Side-chain substitutions in a minibinder against the UPF0434 protein Lokhon_00505

The starting design was a helical minibinder of 92 residues, and its target was the UPF0434 protein Lokhon_00505 from Rhodobacterales.

Target sequence: MSDDPNLPPDTPPDPVPPVDPIPEREPDPRAGRAAFDRRMLEALVCPQTQGPLRYDAEAQELVSRAAGLAYPIRGGIPVMLADEARTID

Starting binder sequence: SPAFFEALAAMPAEEILEYFIRFARANSELARRIIERNGLREAVERYGLREAFRQLRDRIRADARREIRDPRERQAFLAFYDSFERFFAANQ

Computed backbone of the complex, before any changes:
Amino acid sequence: MSDDPNLPPDTPPDPVPPVDPIPEREPDPRAGRAAFDRRMLEALVCPQTQGPLRYDAEAQELVSRAAGLAYPIRGGIPVMLADEARTID
Amino acid sequence: SPAFFEALAAMPAEEILEYFIRFARANSELARRIIERNGLREAVERYGLREAFRQLRDRIRADARREIRDPRERQAFLAFYDSFERFFAANQ
């Protein structure tokens, strides 16, 4: 259990961390929501083909390659209507 | 991975239900009305997400087939209802 090879096992000279915990380690409640949103979005199927969708976070789209459509995600909510979708190539 | 799962498990059923209702509204106002009329919120409060979606599935699907005339709206609603139900079944 020694952290420092130059010191005995129960060394006292770790002066910094005992005062404050590292605040950046806190769980982010929004991380749970973001993870839920992604898993839920990935569980959706294309309404035209019943096939899989790929979540494109940068474009904010759900891409159905089989349908040739990219459905928009607006305000975190997919709009899965063909006339709202971008045609892929 | 455990912190991710714990945050997901801490999300209240009411927030998940509101997300589903926003999903319905964005794709079909008729779907939103069907959800409210069938008492999905009350069922979620009483039985939880998984059991509520399972118990109401047949009534909601029948109402959607009868009342949502636009096949694009109807198919989108039916597809995402099934997706949410499967998601809840898989994730408890």

Structures and outcomes alike were inferred from computer predictions, and none was measured.

The binder sat mainly on its first and fifth helices. From the first, Tyr19, Arg22, Phe23 and Asn27 met the target loop running from Gly75 to Met80. From the fifth, Phe84 and Phe87 covered target Met40, Ser83 hydrogen-bonded to the backbone of target Ala43, and Arg72 paired with target Asp83. Each mutant was made from, and compared with, the best design so far, called the reference.

Mutant 1. For E73N/F87L, predicted binding was far weaker than that of the starting design. Binder Phe87 had lain against target Phe36, Arg39 and Met40, whereas Glu73 only grazed target Leu81. Leucine may have been too small to replace the ring, but the mutant could not be placed reliably on the target, and the two substitutions could not be separated.

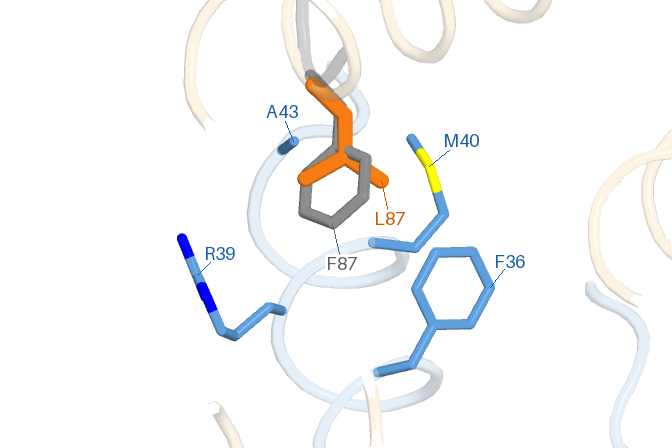
F87L superposed on the earlier pose, with the old side chain gray, the new one orange, and target Phe36, Arg39, Met40 and Ala43 blue. Each close-up shows one of several predicted models, with close polar atoms joined by dashes; the description keeps to bonds found in a majority of the models.

Mutant 2. According to the prediction, I16V/A26W made the binder much worse at holding the target. Binder Ile16 had rested on target Phe36, and Ala26 lay just within reach of target Ile77 and Val79. No trustworthy complex emerged. A bulky indole beside that target loop could plausibly have crowded it, although shortening residue 16 may also have contributed.

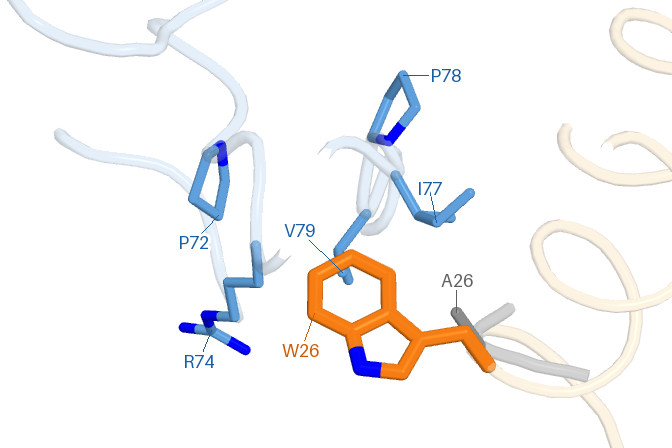
A26W superposed on the earlier pose, near target Ile77, Pro78 and Val79.

Mutant 3. F4R/A79V greatly improved predicted binding. Binder Phe4 had touched target Arg39, but arginine made no lasting contact, and the binder shifted. On the fifth helix, Val79 kept alanine's contact with target Pro47 and also reached Val45. Its branched side chain probably suited this nonpolar patch, though either substitution could have driven the gain. The mutant became the reference.

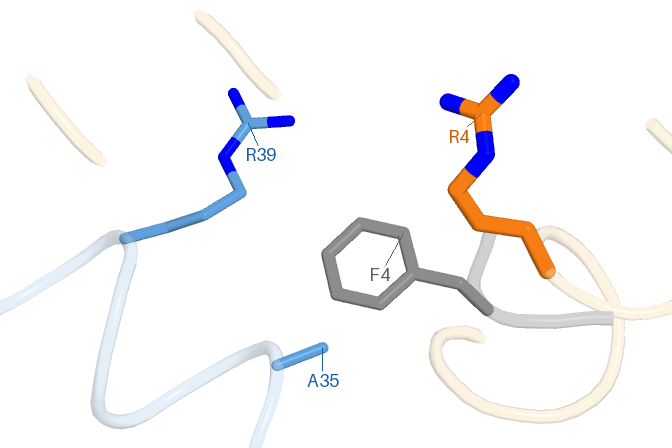
F4R, with target Ala35 and Arg39.

Mutant 4. In the model, S83I/F87L rendered the binder far less sticky toward the target. Binder Ile83 touched target Ala43 and Leu44 but lacked the hydroxyl with which serine had bonded to the Ala43 backbone. Leu87 held none of the ring's contacts with target Phe36, Arg39 and Met40, and binder Gln75 left target Pro47. Both substitutions removed interactions, so both may have been costly.

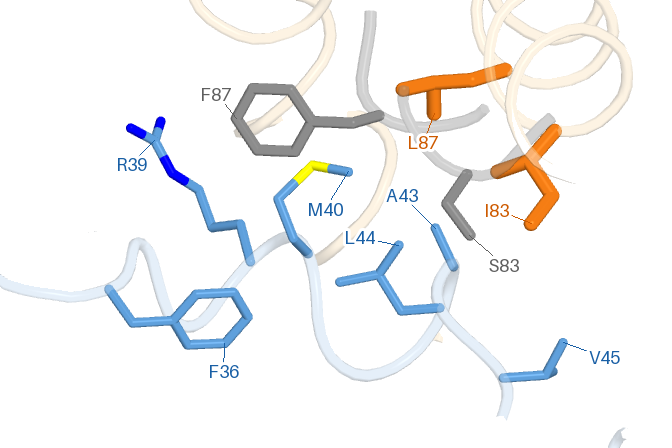
S83I/F87L, with target Phe36, Arg39, Met40, Ala43, Leu44 and Val45.

Mutant 5. Computed binding after F80Q/F88L was better than that of the reference. Binder Phe80 had scarcely reached target Leu44, whereas glutamine lay against it and hydrogen-bonded to the backbone of target Val45. An amide is a natural partner for exposed main chain, which may explain the gain, since residue 88 stayed clear of the target. As the binder moved, its Ile16 and Tyr19 met target Met40, while Val79 lost target Val45. Both substitutions were carried forward.

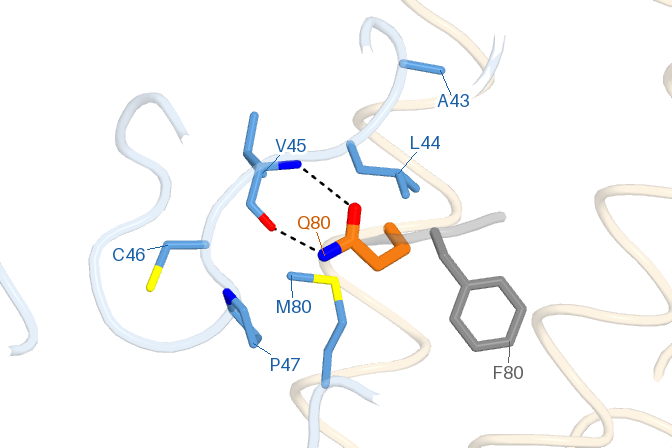
F80Q, beside target residues Ala43 to Pro47 and Met80.

Mutant 6. N27D/F84M amounted to a severe downgrade in predicted binding and yielded no dependable pose. Binder Asn27 had hydrogen-bonded to the backbone of target Pro78 and Met80. Aspartate can accept such bonds but cannot donate them, and it adds a charge that is costly to bury. Methionine also replaced the rigid Phe84 ring that had covered target Met40 and Ala43, so either change could have been responsible.

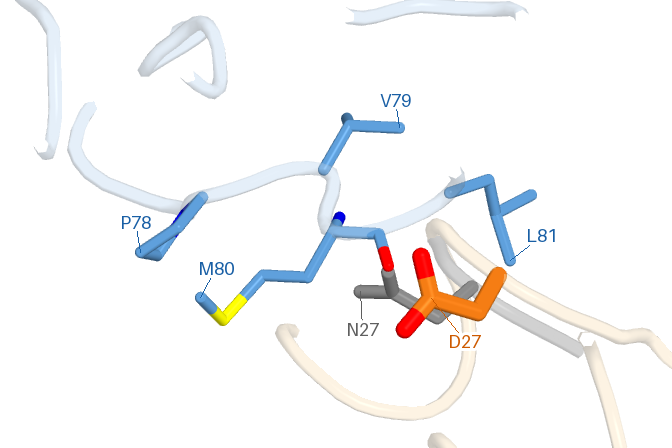
N27D superposed on the earlier pose, beside target Pro78, Val79, Met80 and Leu81.

Mutant 7. The R4I/E73V mutant was expected to bind much more weakly than the reference. Both new side chains gained contacts, binder Ile4 with target Arg39 and Val73 with target Leu81. However, the binder shifted, its Glu15 leaving target Phe36 and its Ile16 leaving target Met40. Other contacts formed, so the size of the loss was not readily explained, but added nonpolar contact was evidently no guarantee of improvement.

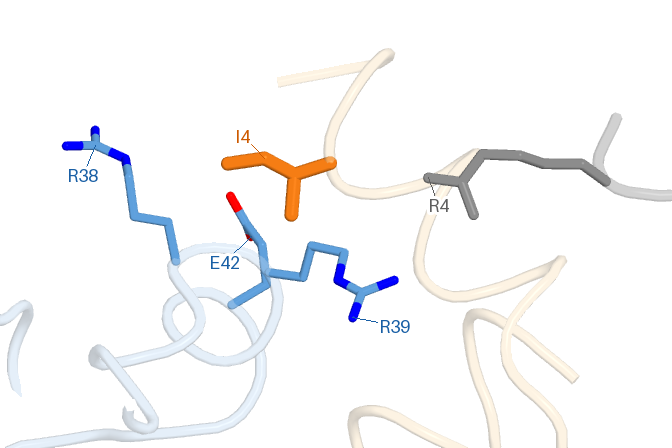
R4I near target Arg38, Arg39 and Glu42, with the old binder superposed on the new pose.

Mutant 8. The prediction had M11V/Y19F making the binder better at holding the target. Binder Phe19 gave up tyrosine's hydrogen bond to the backbone of target Gly76, kept Phe36, Met40 and Ile77, and added Leu44 and Pro78. Without the hydroxyl, the ring probably fitted this hydrophobic surface better. Binder Val11 retained only target Arg39, releasing Phe36 and Met40. In the altered pose, binder Leu8 settled on target Arg39 and Met40 and made a backbone hydrogen bond to Glu42. The pair entered the reference.

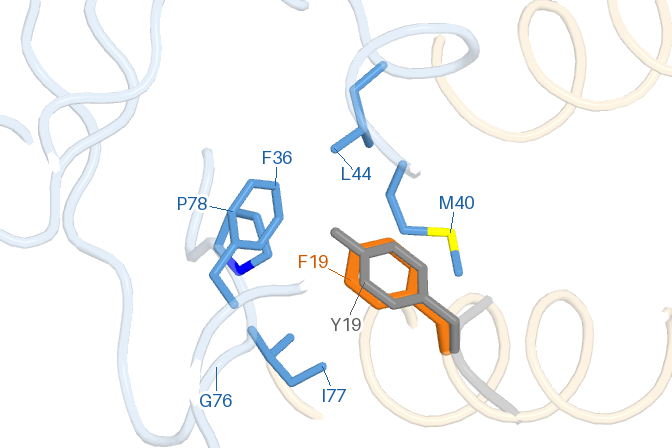
Y19F among target Phe36, Met40, Leu44, Gly76, Ile77 and Pro78, with the old binder superposed on the new pose.

Mutant 9. R22Y/S28I sharply weakened predicted binding. Binder Arg22 had lain on target Ile77, while Ser28 occupied a loop with no persistent target contact. A stiff ring might not reproduce the fit of arginine's flexible stem, and a β-branched residue might strain the loop. With no credible pose for the mutant, the cause remained open.

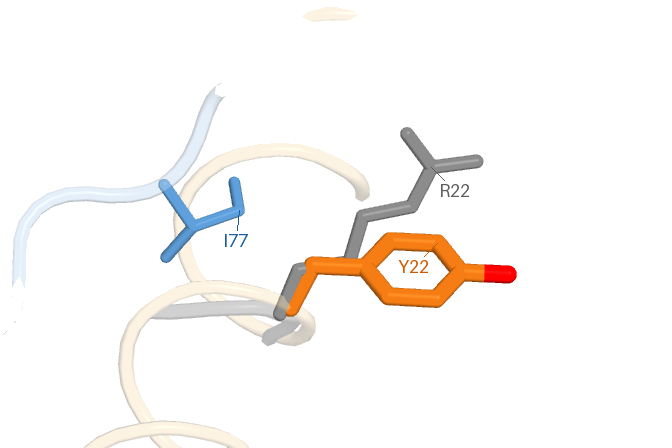
R22Y superposed on the earlier pose, beside target Ile77.

Mutant 10. R25K/R72K left the modelled binder about as sticky as before. Binder residue 25 made no stable target contact in either form. Lys72 still touched target Asp83 but no longer formed arginine's salt bridge, and binder Glu6 picked up target Arg39. The result suggested that the bridge contributed little, and the reference was retained.

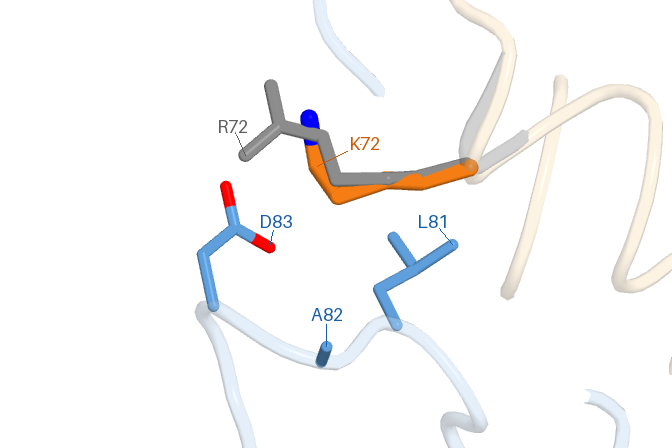
R72K near target Leu81, Ala82 and Asp83, with the old binder superposed on the new pose.

Mutant 11. Predicted binding after I16V/R33F was on par with that of the reference, which stayed in place. Binder Val16 rested on target Met40, which isoleucine had only brushed, and binder residue 33, on the second helix, remained out of contact. Valine was thus tolerated here. This pointed toward A26W as the trouble in mutant 2, although the pose had since changed.

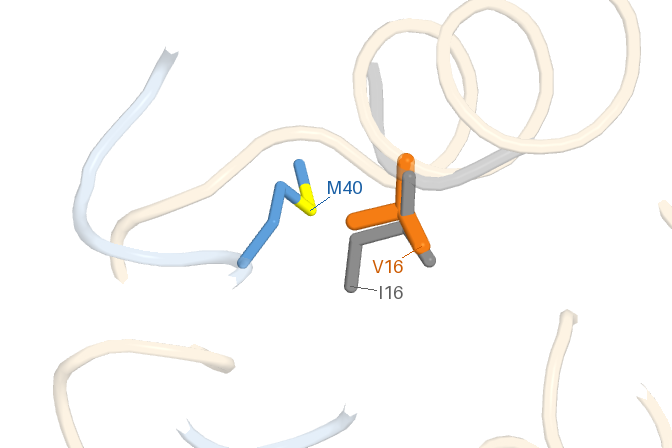
I16V, with target Met40.

Mutant 12. E6D/R72D was a neutral change for computed binding and was not adopted. Binder Asp6 lost glutamate's marginal contact with target Arg39 and Glu42. Asp72 put a negative charge near target Asp83, yet touched Leu81 and hydrogen-bonded to the Ala82 backbone. These contacts may have offset the repulsion. As in mutant 10, the salt bridge appeared dispensable.

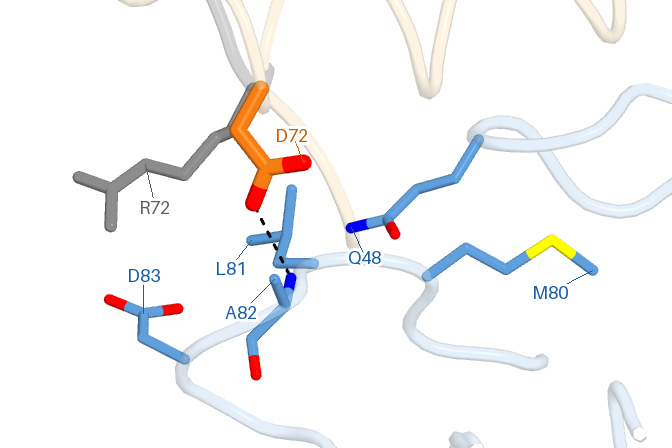
R72D, with target Gln48, Met80, Leu81, Ala82 and Asp83.

Mutant 13. For V11M/V79A, which restored two starting residues, the expectation was weaker binding than the reference's. Binder Met11 reached target Arg33, Phe36 and Met40, while Ala79 touched target Gln50 in place of Pro47. The binder moved, and its Leu8 lost target Met40 and Glu42, including the hydrogen bond. The two valines together seemed to support the arrangement that seated Leu8.

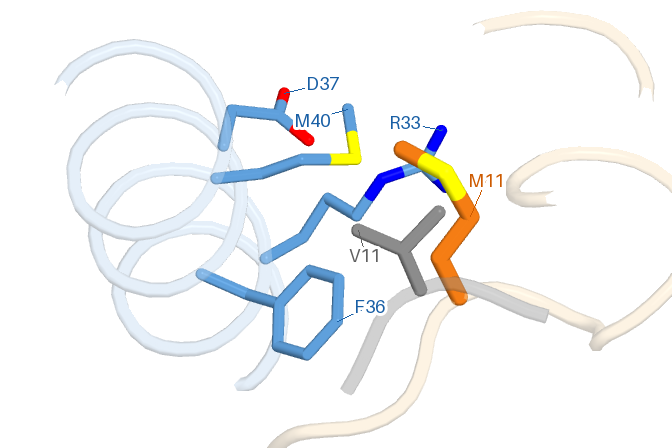
V11M near target Arg33, Phe36, Asp37 and Met40, with the old binder superposed on the new pose.

Mutant 14. By the prediction, R25Q/Q80R left the binder with a far poorer hold on the target. Binder Arg80 kept neither glutamine's packing against target Leu44 and Val45 nor its bond to the Val45 backbone. The pose changed, again pulling binder Leu8 from target Met40 and Glu42. Since residue 25 was still out of contact, the likelier cause was a long, charged side chain where a neutral amide had fitted.

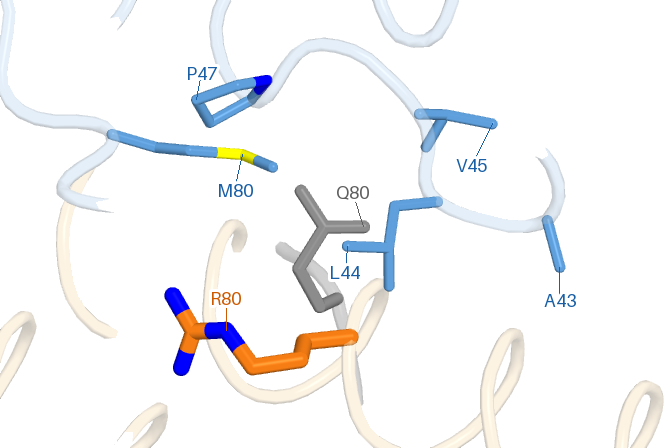
Q80R, with target Ala43, Leu44, Val45, Pro47 and Met80.

Mutant 15. E73N/S83T greatly reduced predicted binding. Binder residue 73 skimmed target Leu81 as before. Thr83 still touched target Val45 but, despite its hydroxyl, lost the bond to the Ala43 backbone, and binder Gln80 lost its packing on Val45. Like isoleucine, threonine is β-branched and may have been too bulky here. A role for E73N could not be excluded, as every mutant altered at position 73 had fared badly.

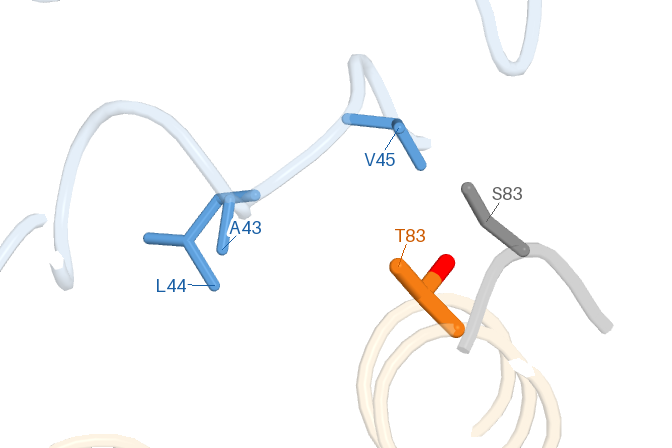
S83T, with target Ala43, Leu44 and Val45.

Mutant 16. F23S/R25Q made the modelled binder much less sticky. Binder Phe23 had covered target Ile77, Pro78 and Met80, whereas serine hardly reached the first two. Residue 25 again stayed off the target. The binder shifted, and its Leu8 lost target Arg39, Met40 and the bond to Glu42. Replacing a large ring with a small polar group probably left a hydrophobic patch unfilled.

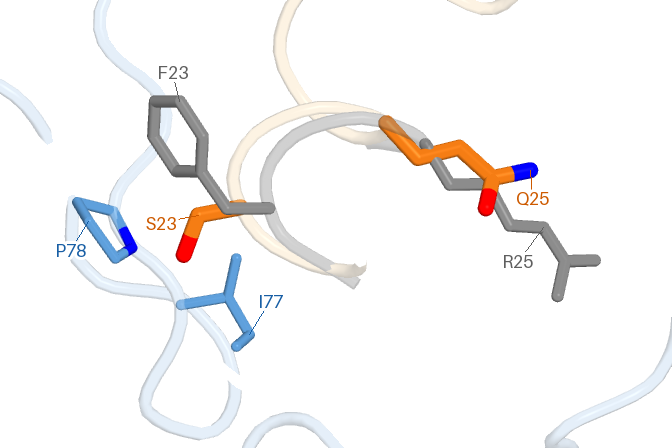
F23S/R25Q, with target Ile77 and Pro78 and the old binder superposed on the new pose.

Mutant 17. Expected binding after E6D/V79L was far worse than that of the reference. Binder Asp6 made no lasting contact, as in the neutral mutant 12, which directed suspicion to position 79. Leucine there left target Pro47 for Val45 and Gln50, and binder Leu8 came away from target Met40 and Glu42. Taken with mutant 13, this suggested that valine was a better size than either alanine or leucine.

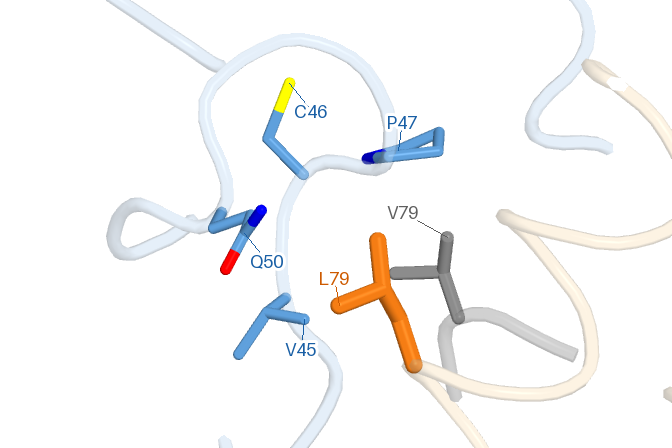
V79L, with target Val45, Cys46, Pro47 and Gln50.

Mutant 18. F23A/A76Q was a large downgrade in predicted binding. Binder Ala23 kept only a glancing contact with target Ile77. Gln76 traded alanine's contact with target Met80 for Pro47 and Leu81, and binder Leu8 lost target Arg39, Ala43 and its bond to Glu42. The resemblance to mutant 16 implicated the missing ring, although the larger residue 76 may have added to the loss.

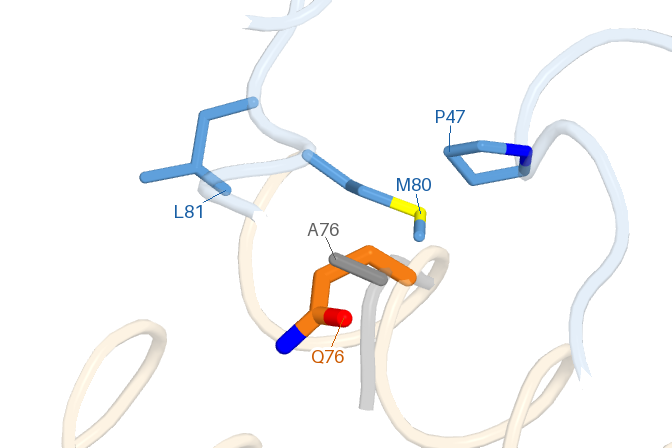
A76Q, with target Pro47, Met80 and Leu81.

The best design overall was mutant 8, which carried F4R/M11V/Y19F/A79V/F80Q/F88L. It had a confidently modelled interface and was predicted to bind far better than the starting design.

Final binder sequence: SPARFEALAAVPAEEILEFFIRFARANSELARRIIERNGLREAVERYGLREAFRQLRDRIRADARREIRDPRERQAFLVQYDSFERFLAANQ

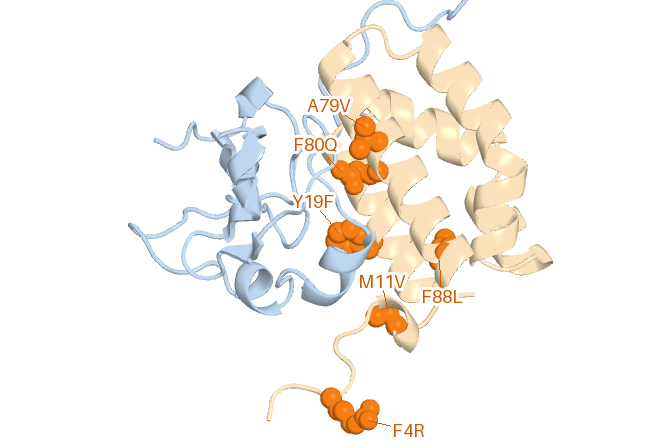
The final complex, with the target pale blue, the binder pale orange, and side chains that differ from the start shown as orange spheres.

Because substitutions came in pairs, the preferences at individual positions were inferences. The predictions favored a binder that covered the target's hydrophobic surface with aromatic rings: Phe19 against target Phe36, Met40, Leu44, Ile77 and Pro78, Phe23 against target Ile77, Pro78 and Met80, and Phe84 and Phe87 around target Ala43. They favored compact valines at binder positions 11 and 79, on target Arg39 and Pro47 respectively, in a pose that seated binder Leu8 on the target helix from Arg39 to Ala43. Exposed target backbone was best met by neutral polar side chains, with binder Asn27 bonding to Pro78 and Met80, Gln80 to Val45, and Ser83 to Ala43.

The predictions disfavored mutants that shrank the binder's rings at 23 or 87, put a charge at 27 or 80, branched residue 83, enlarged residues 26, 76 or 79, or replaced Arg22 or Glu73. Binder position 72 tolerated either charge, suggesting that close nonpolar fit and backbone hydrogen bonds mattered more to this target than a salt bridge to its Asp83.